The target was a septum formation initiator family protein from Bifidobacterium: MTNDDTRLIQDVLDEKLAVKPSAHDIAVVQRQLGRFPRGMVAVGARCVCGNPLAVITRPLVDGRIPFPTTCYLTSPEAVKAVSKIEAAGGMTEYTRQVQEDDDVRLAYERAHRLYLAFRHELAERLGDSEEHIEGISAGGMPVRVKCLHALLGHSLVMGRGVNPIGDAVRDRITDEFDTNVCRCSVIVDDETEKEHRA

The starting binder was an antibody Fv: VH: EVQLVQSGAEVKKPGESLKISCKGSGYDFTSSWIGWVRQMPGKGLEWMGIIKPLFRDTRYSPSFQGQVTISADKSISTAYLQWSSLKASDTAMYYCARESTRPNIQSNFDYWGQGTLVTVSS VL: QSVLTQPPSVSGAPGQRVTISCTGSSSKVDEGAAIHWYQQLPGTAPKLLIYGNNNRPSGVPDRFSGSKSGTSASLAITGLQSEDEADYYCQSFLSKSKAYVFGGGTKLTVL

Predicted starting complex, target first:
């Protein structure tokens, strides 16, 4: 881990944890997932409309459930676009690139280390144990590509230049999902927000 | 500190080839999109194309597709803009620019090179 | 052929407020598309001024602000200074064609 990598992780967590998820944020994510977002501690990425697109989930959910997927994709538009790539054999092709191109492999290995360091710093701040998830990042890192949802979530939370496969997917799907163009289907108004409070 | 340093001004004749460069430093060059923008004398900015060096993923504006070649050499953190046969109408200032790495709102150019003036005349 | 339309020029006196409009073609620009703004001082490279409709990068004074309604965006400059005399460009990304587009530019003259 370089000093620059450490600073990046601290800066992202300082920013994302500075503002707790609002009742509106929680209502949007609940609608996006179709379930209450247990373990959500921060919004990880937002659309230009303000809607969450990915969330940060604590490493130990409900004080007992180990949860390695720290950067969790919530946008239905992104989930749908990524699932099309997965169904078309995209994970096999990206795995080949990771294993056969030295520059891609080194970038993906760095992404793995940054994911582990990000989750460790989060765990330290929250008082969560990582005992049962040590060395397990997400999406098949560092050697295979097994879940593009997880890799895209990492790219959205940490920014471009961190996860090479997440970035590639993000660039590929802009006709269906683009953080610069709101296409969110989920809209939560004040009346719906009040119902969820109750 | 992020810097984009471009090659020096060029004076060329029609029909000659040319390759101009943009060297990036202070960031991970291979993982960021770097674009080329033309500004004809007294005119506005025109996006020409963009490359992501890690995958050599290259995109061109329809107006420039087939007119120029955008490439990169990852080993020296350098992007290139190249003409096989210059025309007098290629006389312009050419900028390279990095796409923002900000998490949420990216499709903008946060750092620019100083520009390379290309003059094509008989 | 301009996908983003800007007035060719605007002017104002020192201390005044000026606005520069940027209107997207309804057939080519998504209503939700972000608009970014650049300042180009004479003889220099463009500089990012506003991104994502209304965000200022570090170092840009708060007298520069952006707003957007539908496909129409506006850059506002308050407390106008002689140093603000420059060309201003809006820019967007066309997500379906994966293309970056600039407006034609607006020359701001400080009287």
């Amino acid at each position: 881990m370089t000093n620059d990598d450490t600073r990046l992780i601290q800066d992202v967590l300082d920013e994302k944890l500075a503002v707790k998820p609002s009742a509106h944020d929680i209502a949007v994510v609940q609608r996006q997932l179709g379930r209450f977002p247990r373990g959500m501690v921060a919004v990880g990425a937002r659309c230009v409309c303000g809607n969450p697109l990915a969330v940060i989930t604590r490493p130990l959910v409900d004080g007992r459930i180990p949860f390695p997927t720290t950067c969790y994709l919530t946008s239905p538009e992104a989930v749908k676009a990524v699932s099309k790539i997965e169904a078309a054999g995209g994970m096999t092709e990206y795995t080949r690139q990771v294993q056969e191109d030295d520059d891609v492999r080194l970038a993906y290995e760095r992404a793995h280390r940054l994911y582990l360091a990000f989750r460790h710093e989060l765990a330290e701040r929250l008082g969560d144990s990582e005992e049962h998830i040590e060395g397990i990042s997400a999406g098949g890192m560092p050697v295979r590509v097994k879940c593009l949802h997880a890799l895209l979530g990492h790219s959205l939370v940490m920014g471009r230049g961190v996860n090479p496969i997440g970035d590639a997917v993000r660039d590929r799907i802009t006709d269906e999902f683009d953080t610069n163009v709101c296409r969110c289907s989920v809209i939560v108004d004040d009346e719906t927000e009040k119902e969820h409070r109750a | 500190e992020v810097q984009l340093v471009q090659s020096g001004a060029e004076v060329k004749k029609p029909g000659e080839s040319l390759k101009i460069s943009c060297k990036g430093s202070g960031y991970d060059f291979t993982s960021s999109w770097i674009g080329w923008v033309r500004q004809m004398p007294g005119k506005g900015l025109e996006w020409m194309g963009i490359i992501k060096p890690l995958f050599r993923d290259t995109r061109y504006s329809p107006s420039f597709q087939g007119q120029v070649t955008i490439s990169a050499d990852k080993s020296i953190s350098t992007a290139y803009l190249q003409w096989s046969s210059l025309k007098a109408s290629d006389t312009a200032m050419y900028y390279c620019a990095r796409e923002s790495t900000r998490p949420n709102i990216q499709s903008n150019f946060d750092y620019w090179g100083q520009g390379t003036l290309v003059t094509v005349s008989s | 052929q301009s996908v983003l339309t800007q007035p060719p020029s605007v002017s104002g006196a020192p201390g005044q407020r000026v606005t520069i409009s940027c209107t997207g073609s309804s057939s080519k620009v998504d209503e939700g598309a972000a608009i970014h703004w650049y300042q180009q001082l004479p003889g220099t490279a463009p500089k990012l001024l506003i991104y994502g409709n209304n965000n200022r990068p570090s170092g840009v004074p708060d007298r520069f602000s952006g707003s957007k309604s539908g496909t129409s965006a506006s850059l506002a400059i308050t407390g106008l200074q002689s140093e603000d005399e420059a060309d201003y460009y809006c820019q967007s990304f066309l997500s379906k064609s994966k293309a970056y587009v600039f407006g034609g530019g607006t020359k701001l003259t400080v009287l």

In the starting model, the heavy chain lay against target helices bearing Asp103, Val104 and Asp171, and against the loop around Arg160. The light chain met the target loop running from Thr174 to Arg183. All structures and effects on binding described here were computed, not measured.

Numbering is sequential along each chain and follows no antibody scheme. Binder residues are marked heavy or light, and all others belong to the target. Each candidate was compared with its parent sequence, the best design up to that point.

## Light Ser95 to tyrosine

The first candidate had tyrosine in place of light Ser95, a CDR-L3 residue that hydrogen-bonded to Thr174 and Arg183 and rested against Asp178. It ranked far worse, and its complex could not be modelled reliably. A large ring probably could not fit this close polar network.

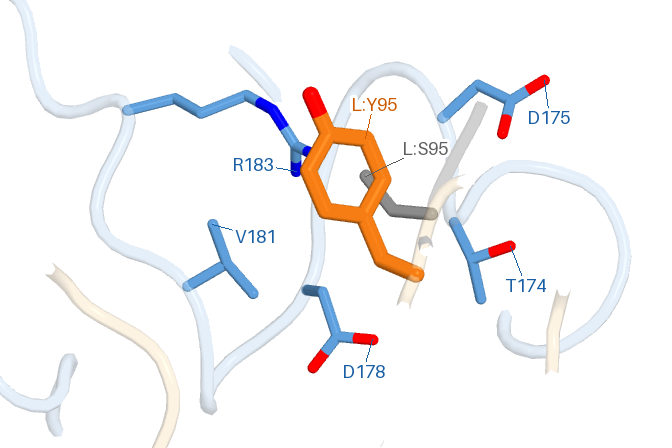
Tyrosine in place of light Ser95 near Thr174, Asp178 and Arg183, with the old side chain gray, the new one orange and target residues blue. Only one of the repeated predictions is pictured each time, with dashes for its possible hydrogen bonds; the discussion ignores those that don't recur across predictions.

## Heavy Arg59 to tyrosine

In CDR-H2, tyrosine in place of heavy Arg59 removed a side chain that hydrogen-bonded to the Asp171 backbone. Predicted binding was greatly reduced. No dependable pose emerged, so crowding by the ring was only a possible cause.

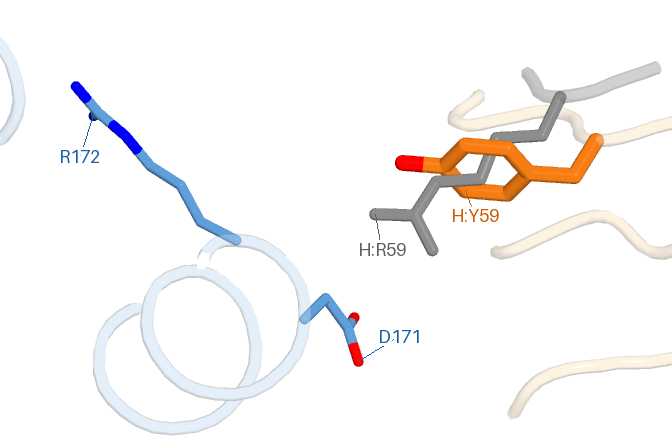
Tyrosine in place of heavy Arg59, near Asp171 and Arg172.

## Light Asp30 to glutamate

Glutamate in place of light Asp30 lengthened a CDR-L1 side chain that touched Val181 and formed a salt bridge with Arg183. This candidate was predicted to bind much more tightly and became the parent sequence. The partners stayed the same, suggesting that the extra methylene let the charges meet with better geometry.

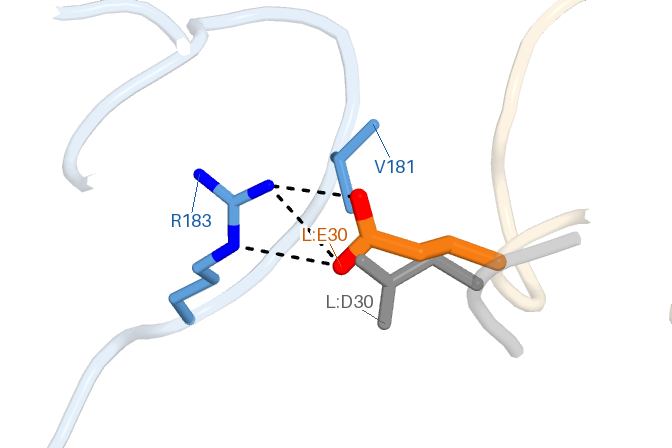
Glutamate in place of light Asp30, beside Val181 and Arg183.

## Heavy Asp28 to asparagine

Asparagine in place of heavy Asp28 neutralized a CDR-H1 residue with no consistent target contact. The candidate was inferior by the score. The amide hydrogen-bonded to the Gly161 backbone, but heavy Phe55 left Gln97 and light Lys98 switched partners. Those shifts, or the lost charge, may have outweighed the new bond.

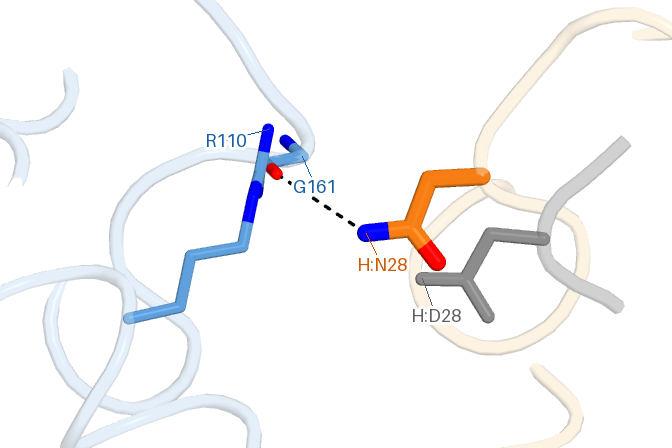
Asparagine in place of heavy Asp28, with Arg110 and Gly161.

## Light Lys98 to glycine

Glycine in place of light Lys98 deleted a CDR-L3 side chain that lay along Arg172, hydrogen-bonded to its backbone and paired with Asp175. The result was expected to be a far weaker binder. Glycine held no lasting contact, and heavy Arg59 also lost its bond to Asp171. Lysine's reach and charge probably suited this acidic stretch.

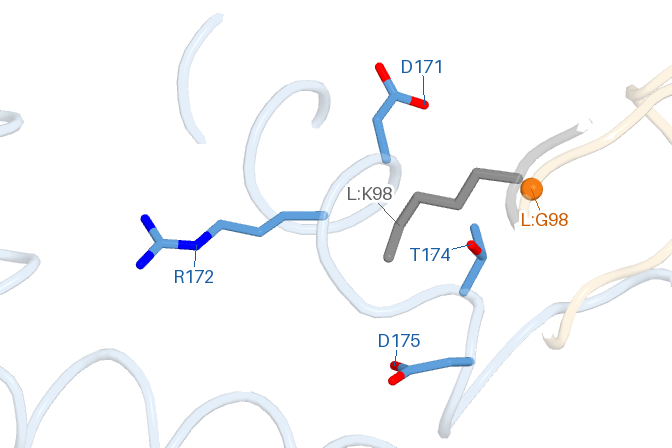
Glycine in place of light Lys98, near Asp171, Arg172, Thr174 and Asp175.

## Heavy Thr30 to isoleucine

This candidate carried isoleucine in place of heavy Thr30, a CDR-H1 residue without a regular target partner. Predicted binding was improved, and the substitution was kept. Isoleucine settled against Asp103, while heavy Phe55 reached Tyr94 and light Lys96 touched Arg183. The added packing was the likely benefit.

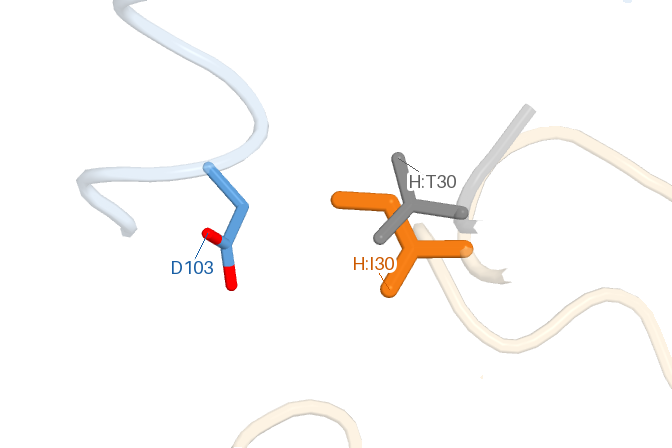
Isoleucine in place of heavy Thr30, beside Asp103.

## Heavy Pro103 to glycine

In CDR-H3, glycine in place of heavy Pro103 removed a ring that rested on Gly159. The candidate ranked worse. Glycine only grazed Arg170, although other residues gained hydrogen bonds to Asn180. Proline's packing and its restraint on the loop may both have mattered.

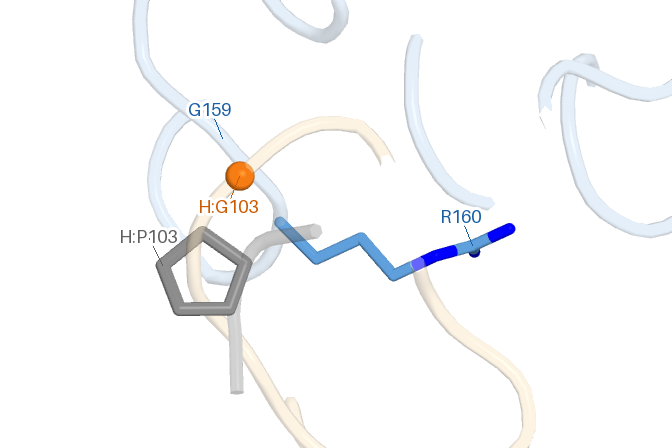
Glycine in place of heavy Pro103, near Gly159 and Arg160.

## Heavy Gln106 to tyrosine

Tyrosine in place of heavy Gln106 changed a CDR-H3 residue that lay against Arg160 and hydrogen-bonded to it. Superior by the score, this candidate became the parent sequence. The pose shifted, and the ring packed against Val48 and Thr179. Heavy Glu99 and heavy Thr101 engaged Arg160, and heavy Arg102 reached Leu8, while heavy Phe55 and heavy Lys74 lost some contacts. The gain plausibly reflected both aromatic packing and the wider rearrangement.

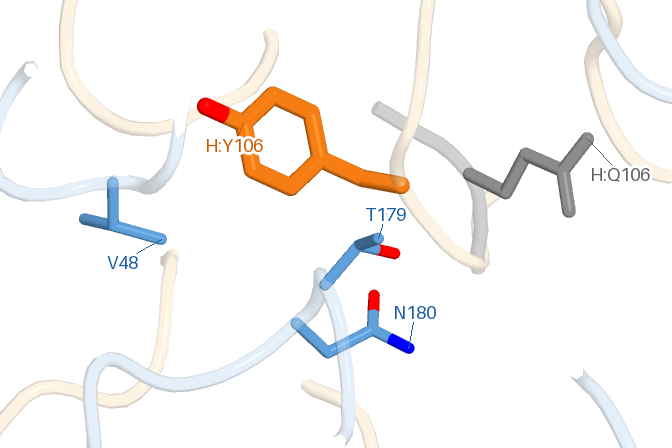
Tyrosine in place of heavy Gln106 near Val48, Thr179 and Asn180, with the old binder laid onto the new pose.

## Heavy Ser31 to asparagine

Asparagine in place of heavy Ser31 enlarged a CDR-H1 residue that just brushed Gly161 and Asp167. Predicted binding was essentially unchanged, so serine stayed. Asparagine made similarly faint contact with Ala107 and Gly161, as might be expected at a peripheral position.

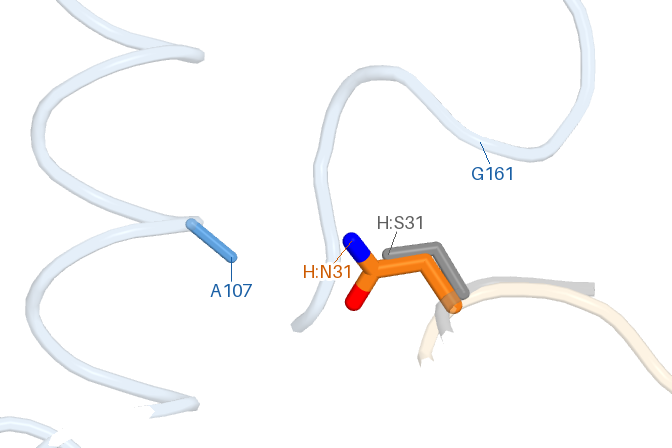
Asparagine in place of heavy Ser31, with Ala107 and Gly161.

## Heavy Arg59 to glutamine

Glutamine was tried in place of heavy Arg59, which by now only skimmed Asp171. The candidate ranked about level and was not kept. Glutamine had no persistent contact, so arginine seemed dispensable in this pose. Tyrosine's earlier penalty may therefore have come from its shape, though the parent sequence had differed.

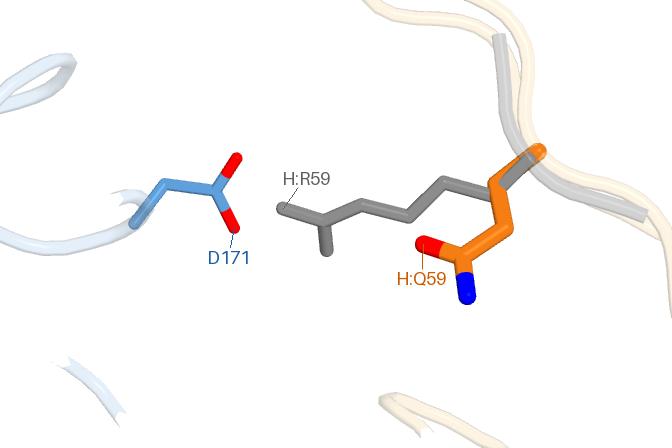
Glutamine in place of heavy Arg59, near Asp171.

## Light Phe93 to proline

Proline in place of light Phe93 altered a CDR-L3 residue that leaned on Asn180. The score hardly moved, and phenylalanine was retained. Proline kept that contact, suggesting that it needed no aromatic ring. A new salt bridge from light Lys98 to Asp171 may have offset hydrogen bonds lost by light Ser95.

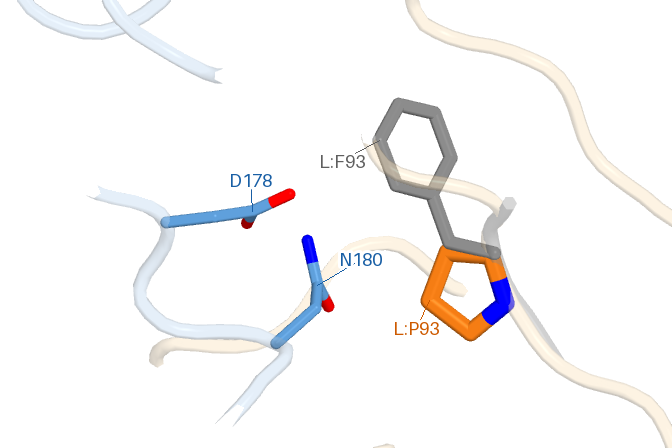
Proline in place of light Phe93, beside Asp178 and Asn180.

## Light Ala34 to arginine

In CDR-L1, arginine went in place of light Ala34, whose backbone hydrogen-bonded to that of Asn180. This candidate was predicted to bind much more weakly. Arginine made only glancing contact with Val48 and Asn180. The backbone bond disappeared, as did the one between light Gly32 and Cys182, and heavy Arg102 left Val12 and Glu15. The added bulk probably pushed the backbones apart.

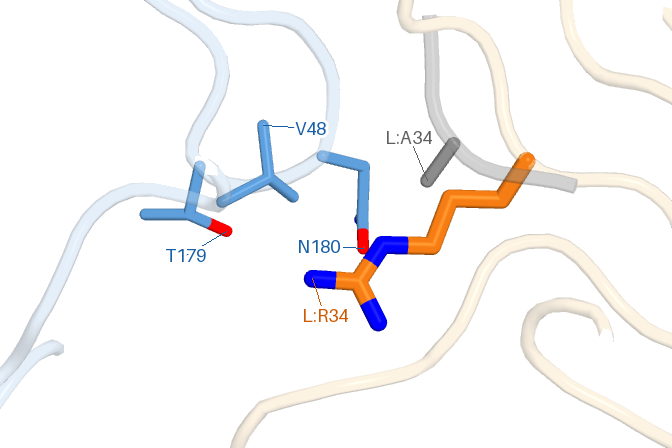
Arginine in place of light Ala34, near Val48, Thr179 and Asn180.

## Heavy Ser100 to aspartate

Aspartate in place of heavy Ser100 added a charge to a CDR-H3 residue that scarcely reached Arg160. Predicted binding was sharply reduced. Aspartate formed no salt bridge with that arginine, and despite gains elsewhere, heavy Arg102 lost Leu8, Val12 and Glu15. The carboxylate may have rearranged the loop.

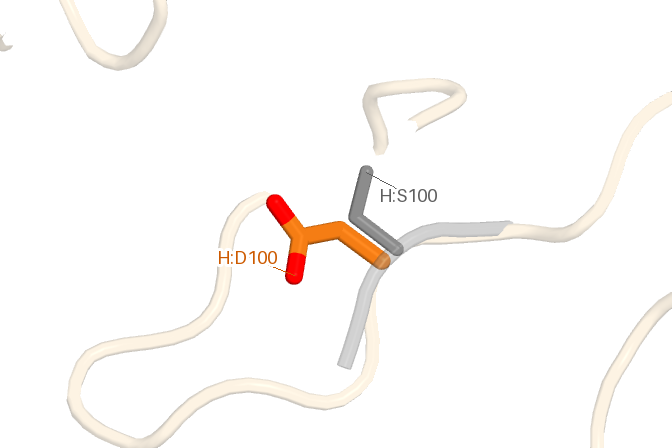
Aspartate in place of heavy Ser100, with no target residue close enough to draw.

## Light Gly32 to threonine

Threonine in place of light Gly32 added a side chain where CDR-L1 shared a backbone hydrogen bond with Cys182. The candidate ranked about the same and was set aside. Threonine touched Cys182 and bonded to its backbone, perhaps balancing lost packing elsewhere, including that of light Ala33 against Val181.

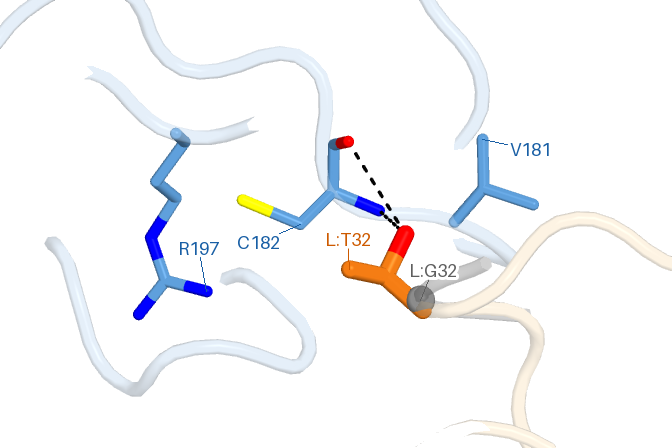
Threonine in place of light Gly32, with Val181, Cys182 and Arg197.

## Heavy Ser100 to alanine

Alanine in place of heavy Ser100 removed the hydroxyl from a residue in marginal contact with Arg160. Predicted binding was about equal, and the parent sequence stood. The contacts did not change either. Aspartate's penalty thus probably came from its charge or size rather than the missing hydroxyl.

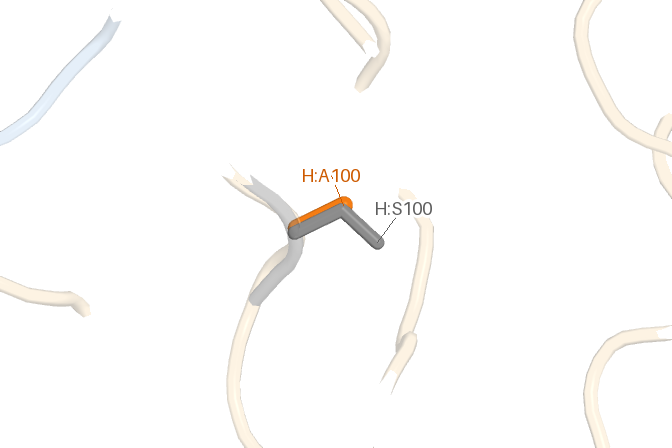
Alanine in place of heavy Ser100, with no target residue near enough to show.

## Heavy Lys52 to leucine

Leucine in place of heavy Lys52 removed a CDR-H2 charge that paired with Asp171 but sat near the positive Arg160. The candidate was comparable by the score and was not adopted. Leucine hardly met Asp171, so the lost attraction and the relieved repulsion may have cancelled.

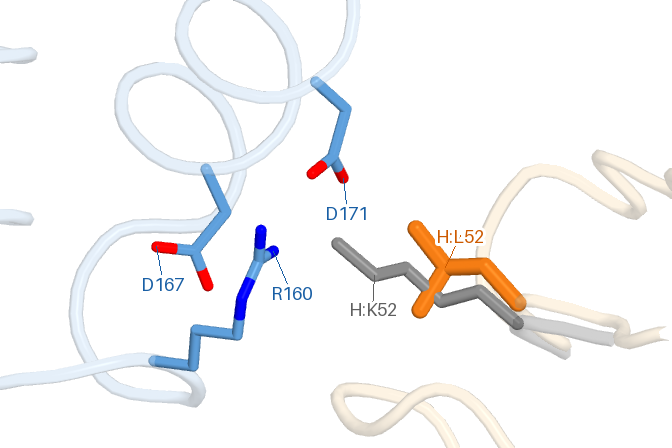
Leucine in place of heavy Lys52, near Arg160, Asp167 and Asp171.

## Heavy Trp33 to arginine

Arginine in place of heavy Trp33 replaced a CDR-H1 ring that covered Asp171 and hydrogen-bonded to it. Expected binding was much the same, and tryptophan remained. Arginine formed a salt bridge with Asp171 but came close to Arg160, while heavy Phe55 lost Pro164 and Ala168. Gains and costs again appeared to balance.

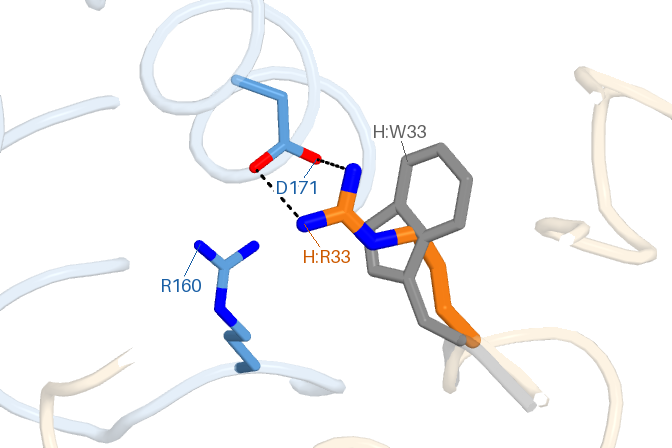
Arginine in place of heavy Trp33, with Arg160 and Asp171.

## The resulting design

The best design combined light Glu30, heavy Ile30 and heavy Tyr106: VH: EVQLVQSGAEVKKPGESLKISCKGSGYDFISSWIGWVRQMPGKGLEWMGIIKPLFRDTRYSPSFQGQVTISADKSISTAYLQWSSLKASDTAMYYCARESTRPNIYSNFDYWGQGTLVTVSS VL: QSVLTQPPSVSGAPGQRVTISCTGSSSKVEEGAAIHWYQQLPGTAPKLLIYGNNNRPSGVPDRFSGSKSGTSASLAITGLQSEDEADYYCQSFLSKSKAYVFGGGTKLTVL

It ranked far better than the start, and its interface was predicted with confidence.

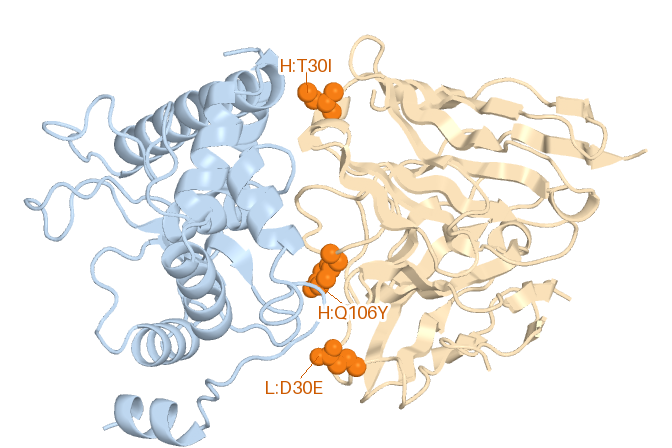
The final complex, with the target pale blue, the binder pale orange and side chains that differ from the start as orange spheres.

Along the target's Thr174 to Arg183 loop, the predictions favored a close fit: glutamate at light 30 for Arg183, a small polar residue at light 95, and a small one at light 34 for backbone pairing with Asn180. Lysine at light 98 was strongly preferred to glycine.

On the heavy chain, they favored isoleucine at 30 against Asp103, tyrosine at 106 against Val48 and Thr179, proline at 103 and aspartate at 28. The modelled interface also rested on heavy Leu54 and heavy Phe55 around Val104, heavy Glu99 at Arg160, and heavy Arg102 along the helix bearing Glu15, though none of these was varied.

Positive charge near Asp171 brought no clear predicted advantage at heavy 33 or 52, probably because Arg160 lay alongside. The changes the predictions most disfavored were bulk at light 34 or 95, tyrosine at heavy 59, aspartate at heavy 100 and removal of the side chain at light 98.